# Designing an antibody against a HicB family antitoxin

The target is a type II toxin-antitoxin system HicB family antitoxin from a Chloroflexota bacterium.

Target sequence: MNPQHYSMLIQWDDEDNIYIVSIPELKLKTHGKTYDEAVKNALEVIELWLEVATSDGRPIPPPQKYVA

Starting antibody Fv, each chain numbered sequentially: VH: EVQLVQSGAEVKKPGSSVKVSCKASGGSFSNYHINWVRQAPGQGLEWMGGIDPFFGTTNYAQKFQGRVTITADESTSTAYMELSSLRSEDTAVYFCARGGPNGIFGLDIWGQGTMVTVSS VL: QSVLTQPPSASGTPGLRVTISCSGSSSNIGRYLVNWYQHLPGTAPKLLIHSNLSRPSGVPDRFSGSKSGTSASLAISGLQSEDEADYYCAAWFITSFSWVFGGGTKLTVL

A model of the two together, with the target as the first chain:
């Protein structure tokens, strides 16, 4: 699975002054102080999730696909 | 500044239930997992379960599956842990704890703890 | 559920270095991210180390974490009397969104 194929919803949070990234296929979240940092952290948690799930033989939800 | 403030100490009889609250202030509520960790006298820390208020998902330690229910109320920024069918070995201090949106950054904000005593 | 094993106690001399070990009961501990918590009885636990070796802001650099194979270690250099506390390792399981704590180590400063 390519981590960059998973969906990201990136939102600014005024209360904590951070960007929150939600990854709905895996029900993961992360954050960053900048947009670039938030995306980088999101890719890292997706990679870790996929690595552990593969090693444990867990089902891996497929990335959502764009529908034209 | 983010703070977690828990409800006060409780004394319960065996067979009853207890519901402990954990109110978050000073930050976003739904962005973070709220976890429950207890410590019985003379024992170590024990994770019971947690909730992601954004996705509405809960996860429980196998030991507590079926006896624990964790919920969240976003309108009041409050998480709850209810433990049923109480026994004397459930006497413990119960903590709520929060970390970043995932566990990579650890549990960095902890409530003050709630003592629950189960005695006949 | 994975079991994390710690020695029940450890001791160290003021000004010197002490290490506290944490070992997994399975061959998979090398993939788990390990945290360390300091717990003074009567207070809430305090996060010392996350992601195996990272210190949160405000934690002195005399606390350090490491991981090798199926074991993790917390090292405390320049040991001080106020470091006398219980220390817990914990692992976070990203796919099940769950935590497991080690049994804890009571550190005595002599």
């Amino acid at each position: 699975m390519n981590p960059q194929h998973y969906s990201m919803l990136i939102q600014w949070d005024d209360e904590d002054n951070i960007y929150i990234v939600s990854i709905p296929e895996l029900k993961l979240k992360t954050h960053g102080k900048t947009y670039d940092e938030a995306v980088k952290n999101a890719l890292e948690v997706i990679e870790l999730w996929l690595e552990v799930a593969t090693s444990d033989g867990r089902p891996i939800p497929p990335p959502q696909k764009y529908v034209a | 500044e983010v703070q977690l403030v828990q409800s006060g100490a409780e004394v319960k009889k065996p067979g009853s239930s207890v519901k402990v609250s954990c109110k978050a202030s000073g930050g976003s509520f739904s962005n973070y997992h709220i976890n429950w960790v207890r410590q019985a006298p003379g024992q170590g820390l024990e994770w019971m379960g947690g909730i992601d208020p954004f996705f509405g998902t809960t996860n429980y330690a196998q030991k507590f599956q079926g006896r624990v229910t964790i919920t969240a109320d976003e309108s009041t920024s409050t998480a709850y842990m209810e433990l049923s069918s109480l026994r004397s070995e459930d006497t413990a201090v119960y903590f709520c704890a929060r970390g970043g949106p995932n566990g990579i950054f650890g549990l960095d904000i902890w409530g003050q703890g709630t003592m629950v005593t189960v005695s006949s | 559920q994975s079991v994390l094993t710690q020695p029940p106690s450890a001791s160290g001399t003021p000004g010197l270095r002490v290490t506290i070990s944490c070992s997994g009961s399975s061959s998979n501990i090398g993939r788990y991210l390990v945290n360390w918590y300091q717990h003074l009885p009567g207070t809430a636990p305090k996060l010392l180390i996350h992601s195996n070796l990272s210190r949160p802001s405000g934690v002195p650099d005399r606390f350090s974490g490491s991981k090798s194979g199926t074991s993790a270690s917390l090292a405390i250099s320049g040991l001080q009397s106020e470091d006398e506390a219980d220390y817990y390792c914990a692992a976070w399981f990203i796919t099940s969104f769950s935590w497991v704590f080690g049994g804890g180590t009571k550190l005595t400063v002599l």

All structures and binding changes here are computed predictions, not experimental observations.

## Heavy-chain loops and the target's strands

Problem: Would mutating heavy phenylalanine 105 to tyrosine weaken predicted binding?

Solution: No, it is predicted to bind far better, and this design becomes the current lead. Either ring in CDR-H3 packs against target His31. Elsewhere, heavy Asn31 gains a hydrogen bond to target Asp16 while two other hydrogen bonds disappear, so the contacts do not clearly explain the gain.

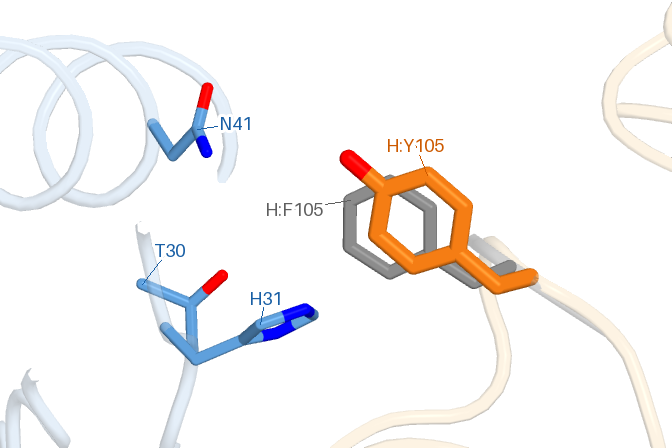
Heavy phenylalanine 105 (old side chain, gray) to tyrosine (new, orange), with target Thr30, His31 and Asn41 in blue. These views use one predicted model apiece and draw its polar contacts as dashes; the discussion ignores those that don't recur across predictions.

Problem: Imagine the current lead with heavy proline 101 changed to tryptophan. How would affinity compare?

Solution: Predicted affinity is far lower. Proline packs on target Lys29, Thr30 and His31. Tryptophan leaves Lys29, reaches target Ile18 and Ile20, and hydrogen-bonds to His31. Its bulk may displace CDR-H1, since heavy Asn31 loses its contacts with target Asp16 and Ile20.

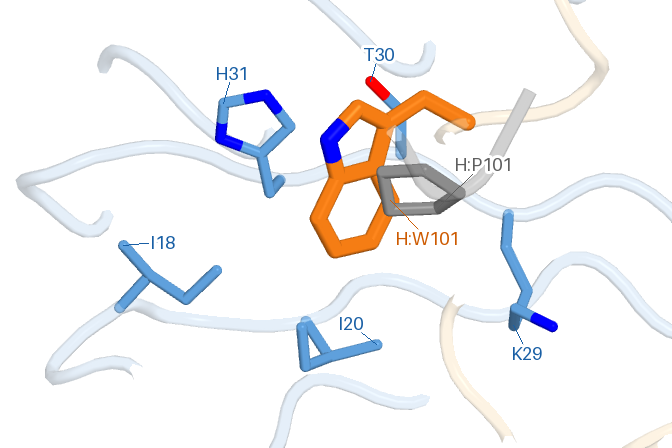
Heavy proline 101 to tryptophan, with target Ile18, Ile20, Lys29, Thr30 and His31.

Problem: With heavy phenylalanine 55 mutated to glutamate, is the complex more or less stable?

Solution: Much less stable, the model predicts. This CDR-H2 ring lies across target Pro24, Lys27, Leu28 and Lys29, whereas glutamate holds no lasting contact. Despite the lysines, this surface appears to favor nonpolar packing over an opposite charge.

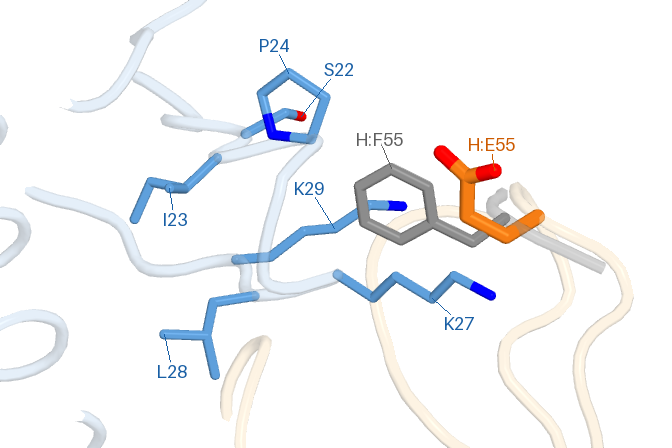
Heavy phenylalanine 55 to glutamate, with target Pro24, Lys27, Leu28 and Lys29.

Problem: Does combining heavy serine 28 to threonine, histidine 33 to alanine and phenylalanine 54 to tyrosine improve affinity?

Solution: Yes, predicted affinity improves, and all three carry forward in the current lead. Heavy Thr28 keeps the hydrogen bond to target Asp13 and adds a backbone one to Asp16. Either ring at heavy 54 packs on target Ser22 and Lys29, and neither residue at heavy 33 makes steady contact. No single mutation can take the credit.

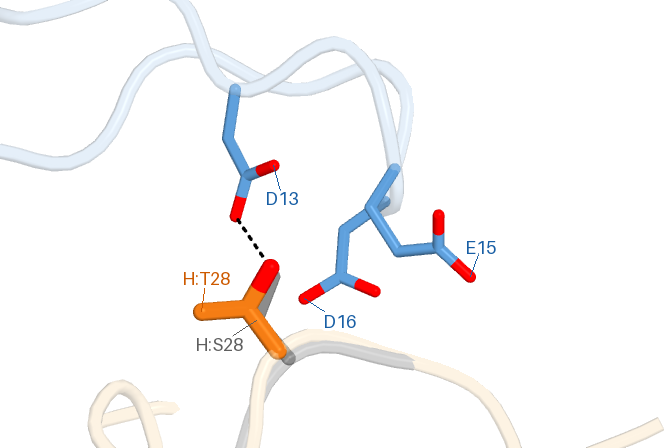
Heavy serine 28 to threonine, with target Asp13, Glu15 and Asp16.

Problem: How is binding affected by heavy asparagine 102 to serine?

Solution: Predicted binding hardly changes, so asparagine stays. Its hydrogen bonds to target Thr30 and the Lys29 backbone give way to packing on Thr30, suggesting that they are replaceable.

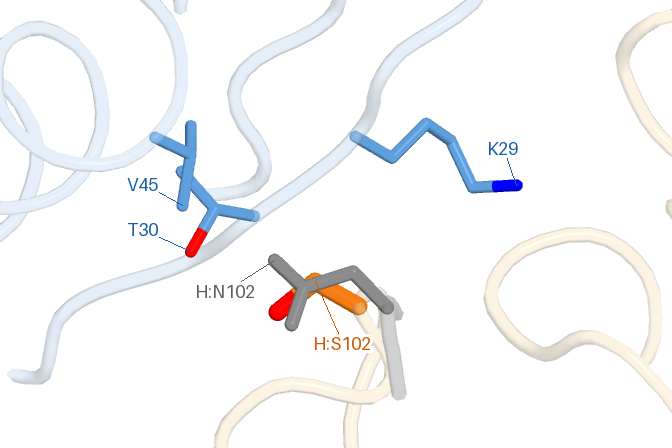
Heavy asparagine 102 to serine, with target Lys29, Thr30 and Val45.

## Light-chain loops

Problem: Would light leucine 53 to serine bind less well than the current lead?

Solution: No, about as well in the model, and leucine is kept. Neither side chain at this CDR-L2 position steadily touches the target.

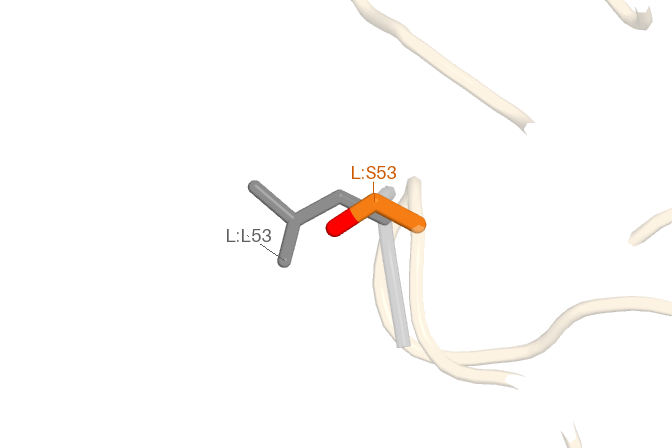
Light leucine 53 to serine, with no target residue close enough to draw.

Problem: Suppose only light serine 98 changes, to alanine. How would affinity compare?

Solution: Predicted affinity is comparable, and serine stays. This CDR-L3 position has no steady target contact before or after, so its hydroxyl seems dispensable.

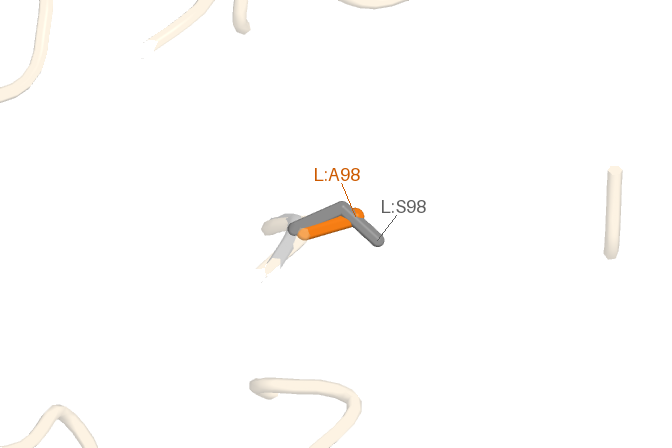
Light serine 98 to alanine, with no target residue close enough to draw.

## Around the target's acidic loop

Problem: Would heavy asparagine 31 to tyrosine make the complex more or less stable?

Solution: Far less stable, by prediction. Asparagine hydrogen-bonds to target Asp13 and Asp16 and packs on Ile20. Tyrosine keeps Ile20 but turns toward target Lys29, Thr30 and His31, and heavy Tyr32 also lets go of Asp16. The new contacts apparently cannot replace the hold on the aspartates.

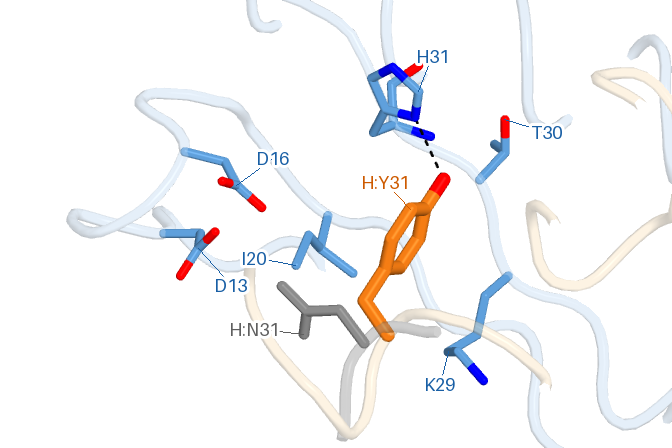
Heavy asparagine 31 to tyrosine, with target Asp13, Asp16, Ile20 and His31.

Problem: Do heavy threonine 28 to lysine, serine 30 to glutamine and threonine 57 to tryptophan together improve affinity?

Solution: No, predicted affinity drops sharply. Heavy Lys28 only grazes the acidic loop, losing threonine's hydrogen bonds. Heavy Gln30 gains a backbone hydrogen bond to target Lys29, and heavy Trp57 adds target Pro24 to its Lys27 contact, but heavy Tyr54 loses its packing. The blame cannot be divided.

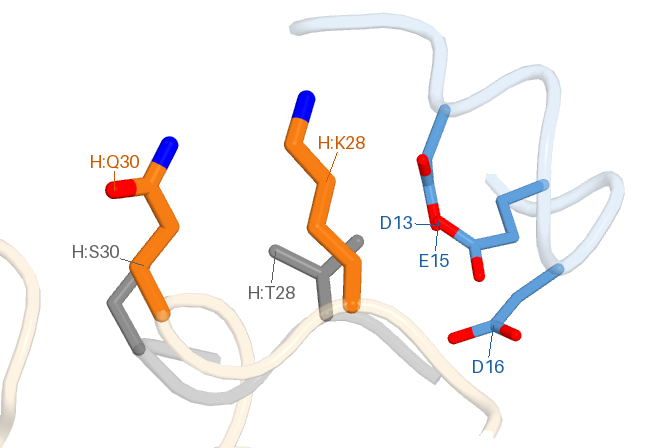
Heavy threonine 28 to lysine and serine 30 to glutamine, with target Asp13, Glu15 and Asp16.

Problem: What does heavy asparagine 31 to glutamate do to binding?

Solution: Predicted binding suffers badly. The model cannot place this design reliably, so its contacts are unknown. Plausibly, target Asp13 and Asp16 repel a carboxylate where they accept hydrogen bonds from an amide.

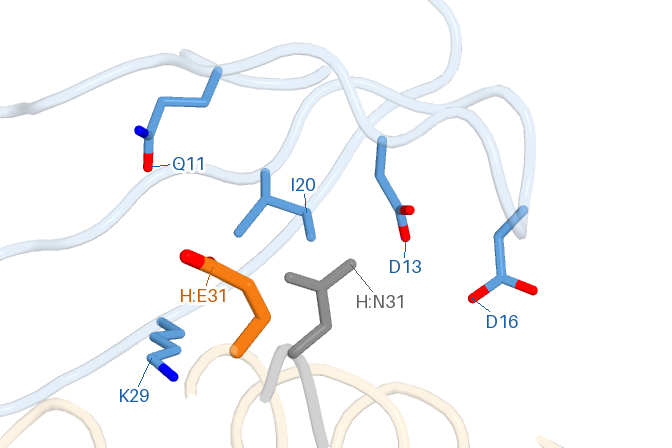
Heavy asparagine 31 to glutamate, with target Asp13, Asp16 and Ile20.

Problem: Would heavy asparagine 31 to aspartate bind less well?

Solution: Yes, it is predicted to bind far less well. The antibody docks differently, with heavy Asp31 making no stable contact. Aspartate matches asparagine in size, which points to the added charge and lost hydrogen-bond donor.

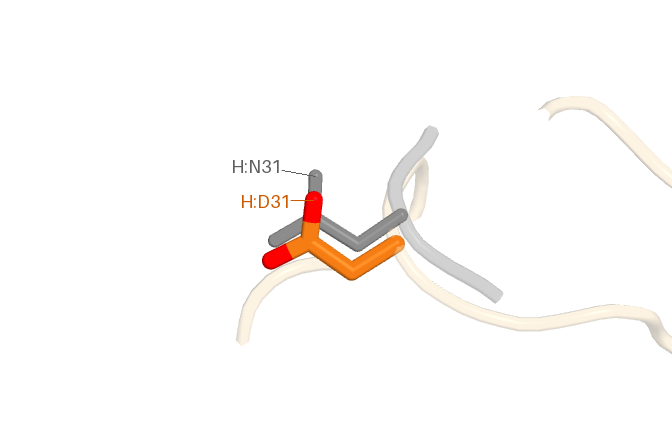
Heavy asparagine 31 to aspartate, with the old binder laid onto the new pose and no target residue close enough to draw.

## CDR-L3 and the heavy-chain loops

Problem: Picture the current lead with light phenylalanine 97 changed to proline. How would affinity compare?

Solution: It is predicted to be roughly unchanged, and phenylalanine stays. The ring packs on target Lys27 and Leu28 while proline makes no steady contact, so that packing seems optional.

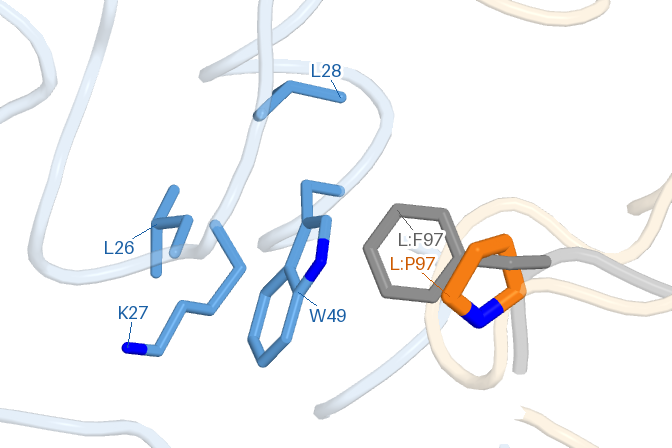
Light phenylalanine 97 to proline, with target Leu26, Lys27, Leu28 and Trp49.

Problem: With light phenylalanine 97 mutated to glutamate, is the complex more or less stable?

Solution: The prediction is much less stable, with no trustworthy pose to inspect. Since proline is tolerated, lost packing alone is an unlikely cause. A charge may be unwelcome beside target Leu28.

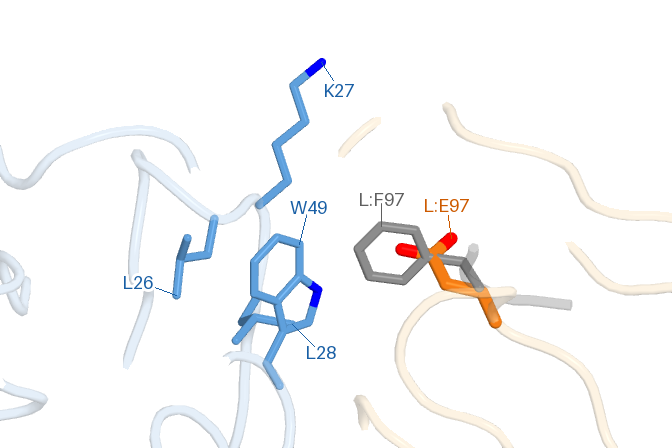
Light phenylalanine 97 to glutamate, with target Leu26, Lys27, Leu28 and Trp49.

Problem: Does affinity improve with heavy threonine 28 to serine, heavy tyrosine 54 to phenylalanine and light phenylalanine 97 to glycine?

Solution: No, predicted affinity falls steeply. Both heavy reversions keep their contacts. Light Gly97 loses target Lys27 and Leu28, and light Ile94 slips off target Val45. Glycine might loosen CDR-L3 where proline would not, but this design does not isolate it.

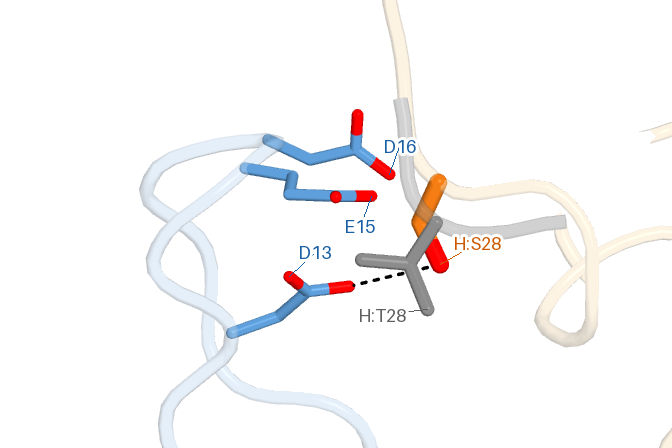
Heavy threonine 28 to serine, with target Asp13, Glu15 and Asp16.

Problem: How does binding respond to heavy tyrosine 54 to histidine, heavy phenylalanine 55 to serine and light isoleucine 94 to leucine?

Solution: Very negatively in the model, which finds no reliable arrangement. In the current lead, the heavy rings cover the surface around target Lys29, and light Ile94 nestles among target Leu28, Val45, Leu48, Trp49 and Val52. Losing heavy Phe55 is a plausible contributor, given the glutamate result there.

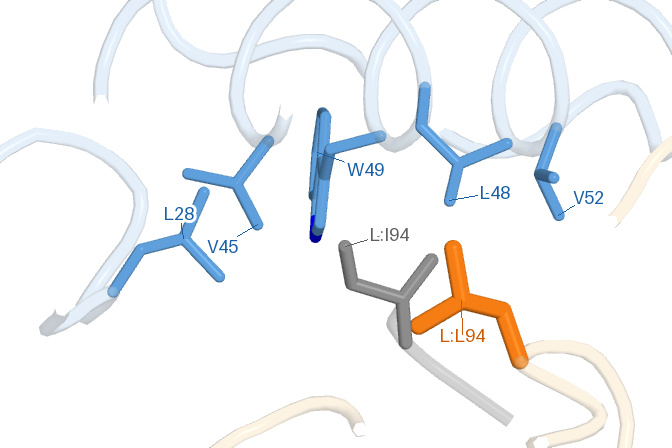
Light isoleucine 94 to leucine, with target Leu28, Val45, Leu48, Trp49 and Val52.

Problem: Would heavy proline 101 to leucine weaken binding?

Solution: Yes, greatly, according to the prediction. Leucine still packs on target Lys29, Thr30 and His31, but the salt bridge from heavy Asp52 to Lys29 disappears, as does heavy Thr28's bond to target Asp16. As with tryptophan, losses appear elsewhere, suggesting that compact, rigid proline keeps the loops seated.

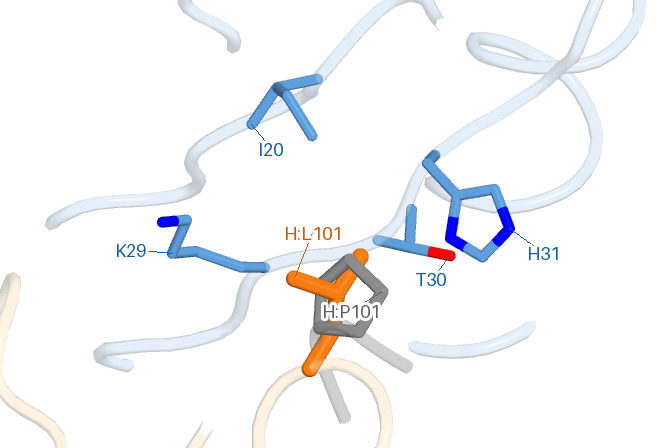
Heavy proline 101 to leucine, with target Ile20, Lys29, Thr30 and His31.

Problem: Imagine combining heavy proline 101 to aspartate, light isoleucine 94 to leucine and light threonine 95 to serine. How would affinity compare?

Solution: Predicted affinity is far lower, so the current lead stands. Heavy Asp101 forms a salt bridge with target Lys29 but leaves Thr30 and His31. Light Leu94 retains only target Leu48 and Trp49. Light Ser95 trades packing on target Trp49, Val52, Ala53 and Arg58 for a backbone hydrogen bond to Arg58. The combined loss of packing probably outweighs the new bonds.

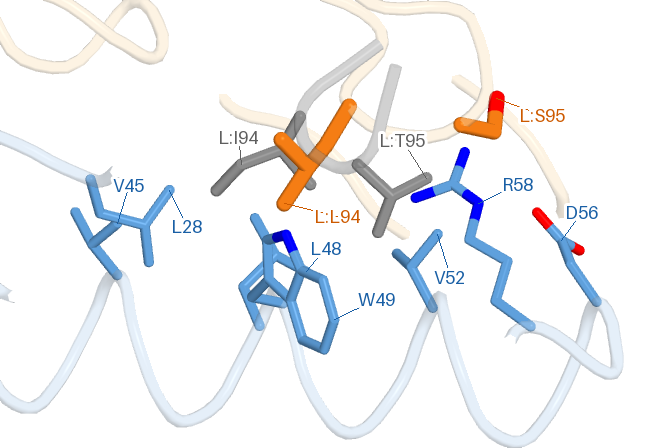
Light isoleucine 94 to leucine and threonine 95 to serine, with target Leu48, Trp49, Val52 and Arg58.

## What the target wants

The best design carries heavy Thr28, Ala33, Tyr54 and Tyr105. It has a confidently modelled interface and is predicted to bind far better than the starting antibody.

Final sequence: VH: EVQLVQSGAEVKKPGSSVKVSCKASGGTFSNYAINWVRQAPGQGLEWMGGIDPYFGTTNYAQKFQGRVTITADESTSTAYMELSSLRSEDTAVYFCARGGPNGIYGLDIWGQGTMVTVSS VL: QSVLTQPPSASGTPGLRVTISCSGSSSNIGRYLVNWYQHLPGTAPKLLIHSNLSRPSGVPDRFSGSKSGTSASLAISGLQSEDEADYYCAAWFITSFSWVFGGGTKLTVL

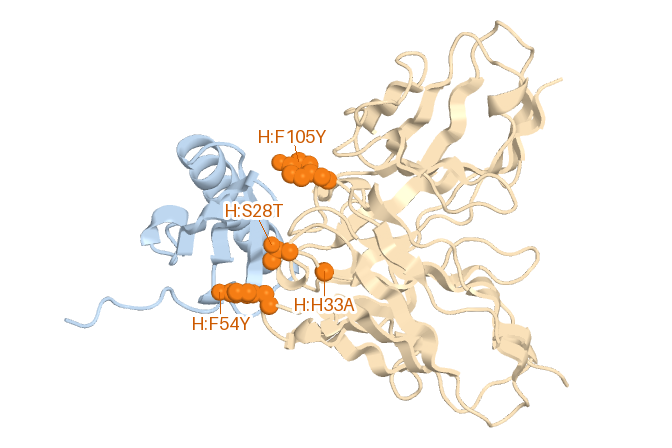
The final complex, with the target pale blue, the binder pale orange and side chains that differ from the start as orange spheres.

At target Asp13 and Asp16, the predictions favor neutral hydrogen-bonding partners: heavy Asn31, supported by Thr28 and Tyr32. Along target Ser22 to His31, they favor aromatics at heavy 54 and 55, proline at 101 and tyrosine at 105, with heavy Asp52 pairing with target Lys29.

On the helix around target Trp49, the favored design packs with branched light Ile94 and Thr95, though neither is tested alone, while light Arg31 pairs with target Asp56. Heavy 102 and light 53 and 98 tolerate the mutations tried, and light 97 accepts proline.

The predictions argue against acidic side chains at heavy 31, heavy 55 and light 97, and against extra bulk at heavy 31 or 101, even when it adds contacts.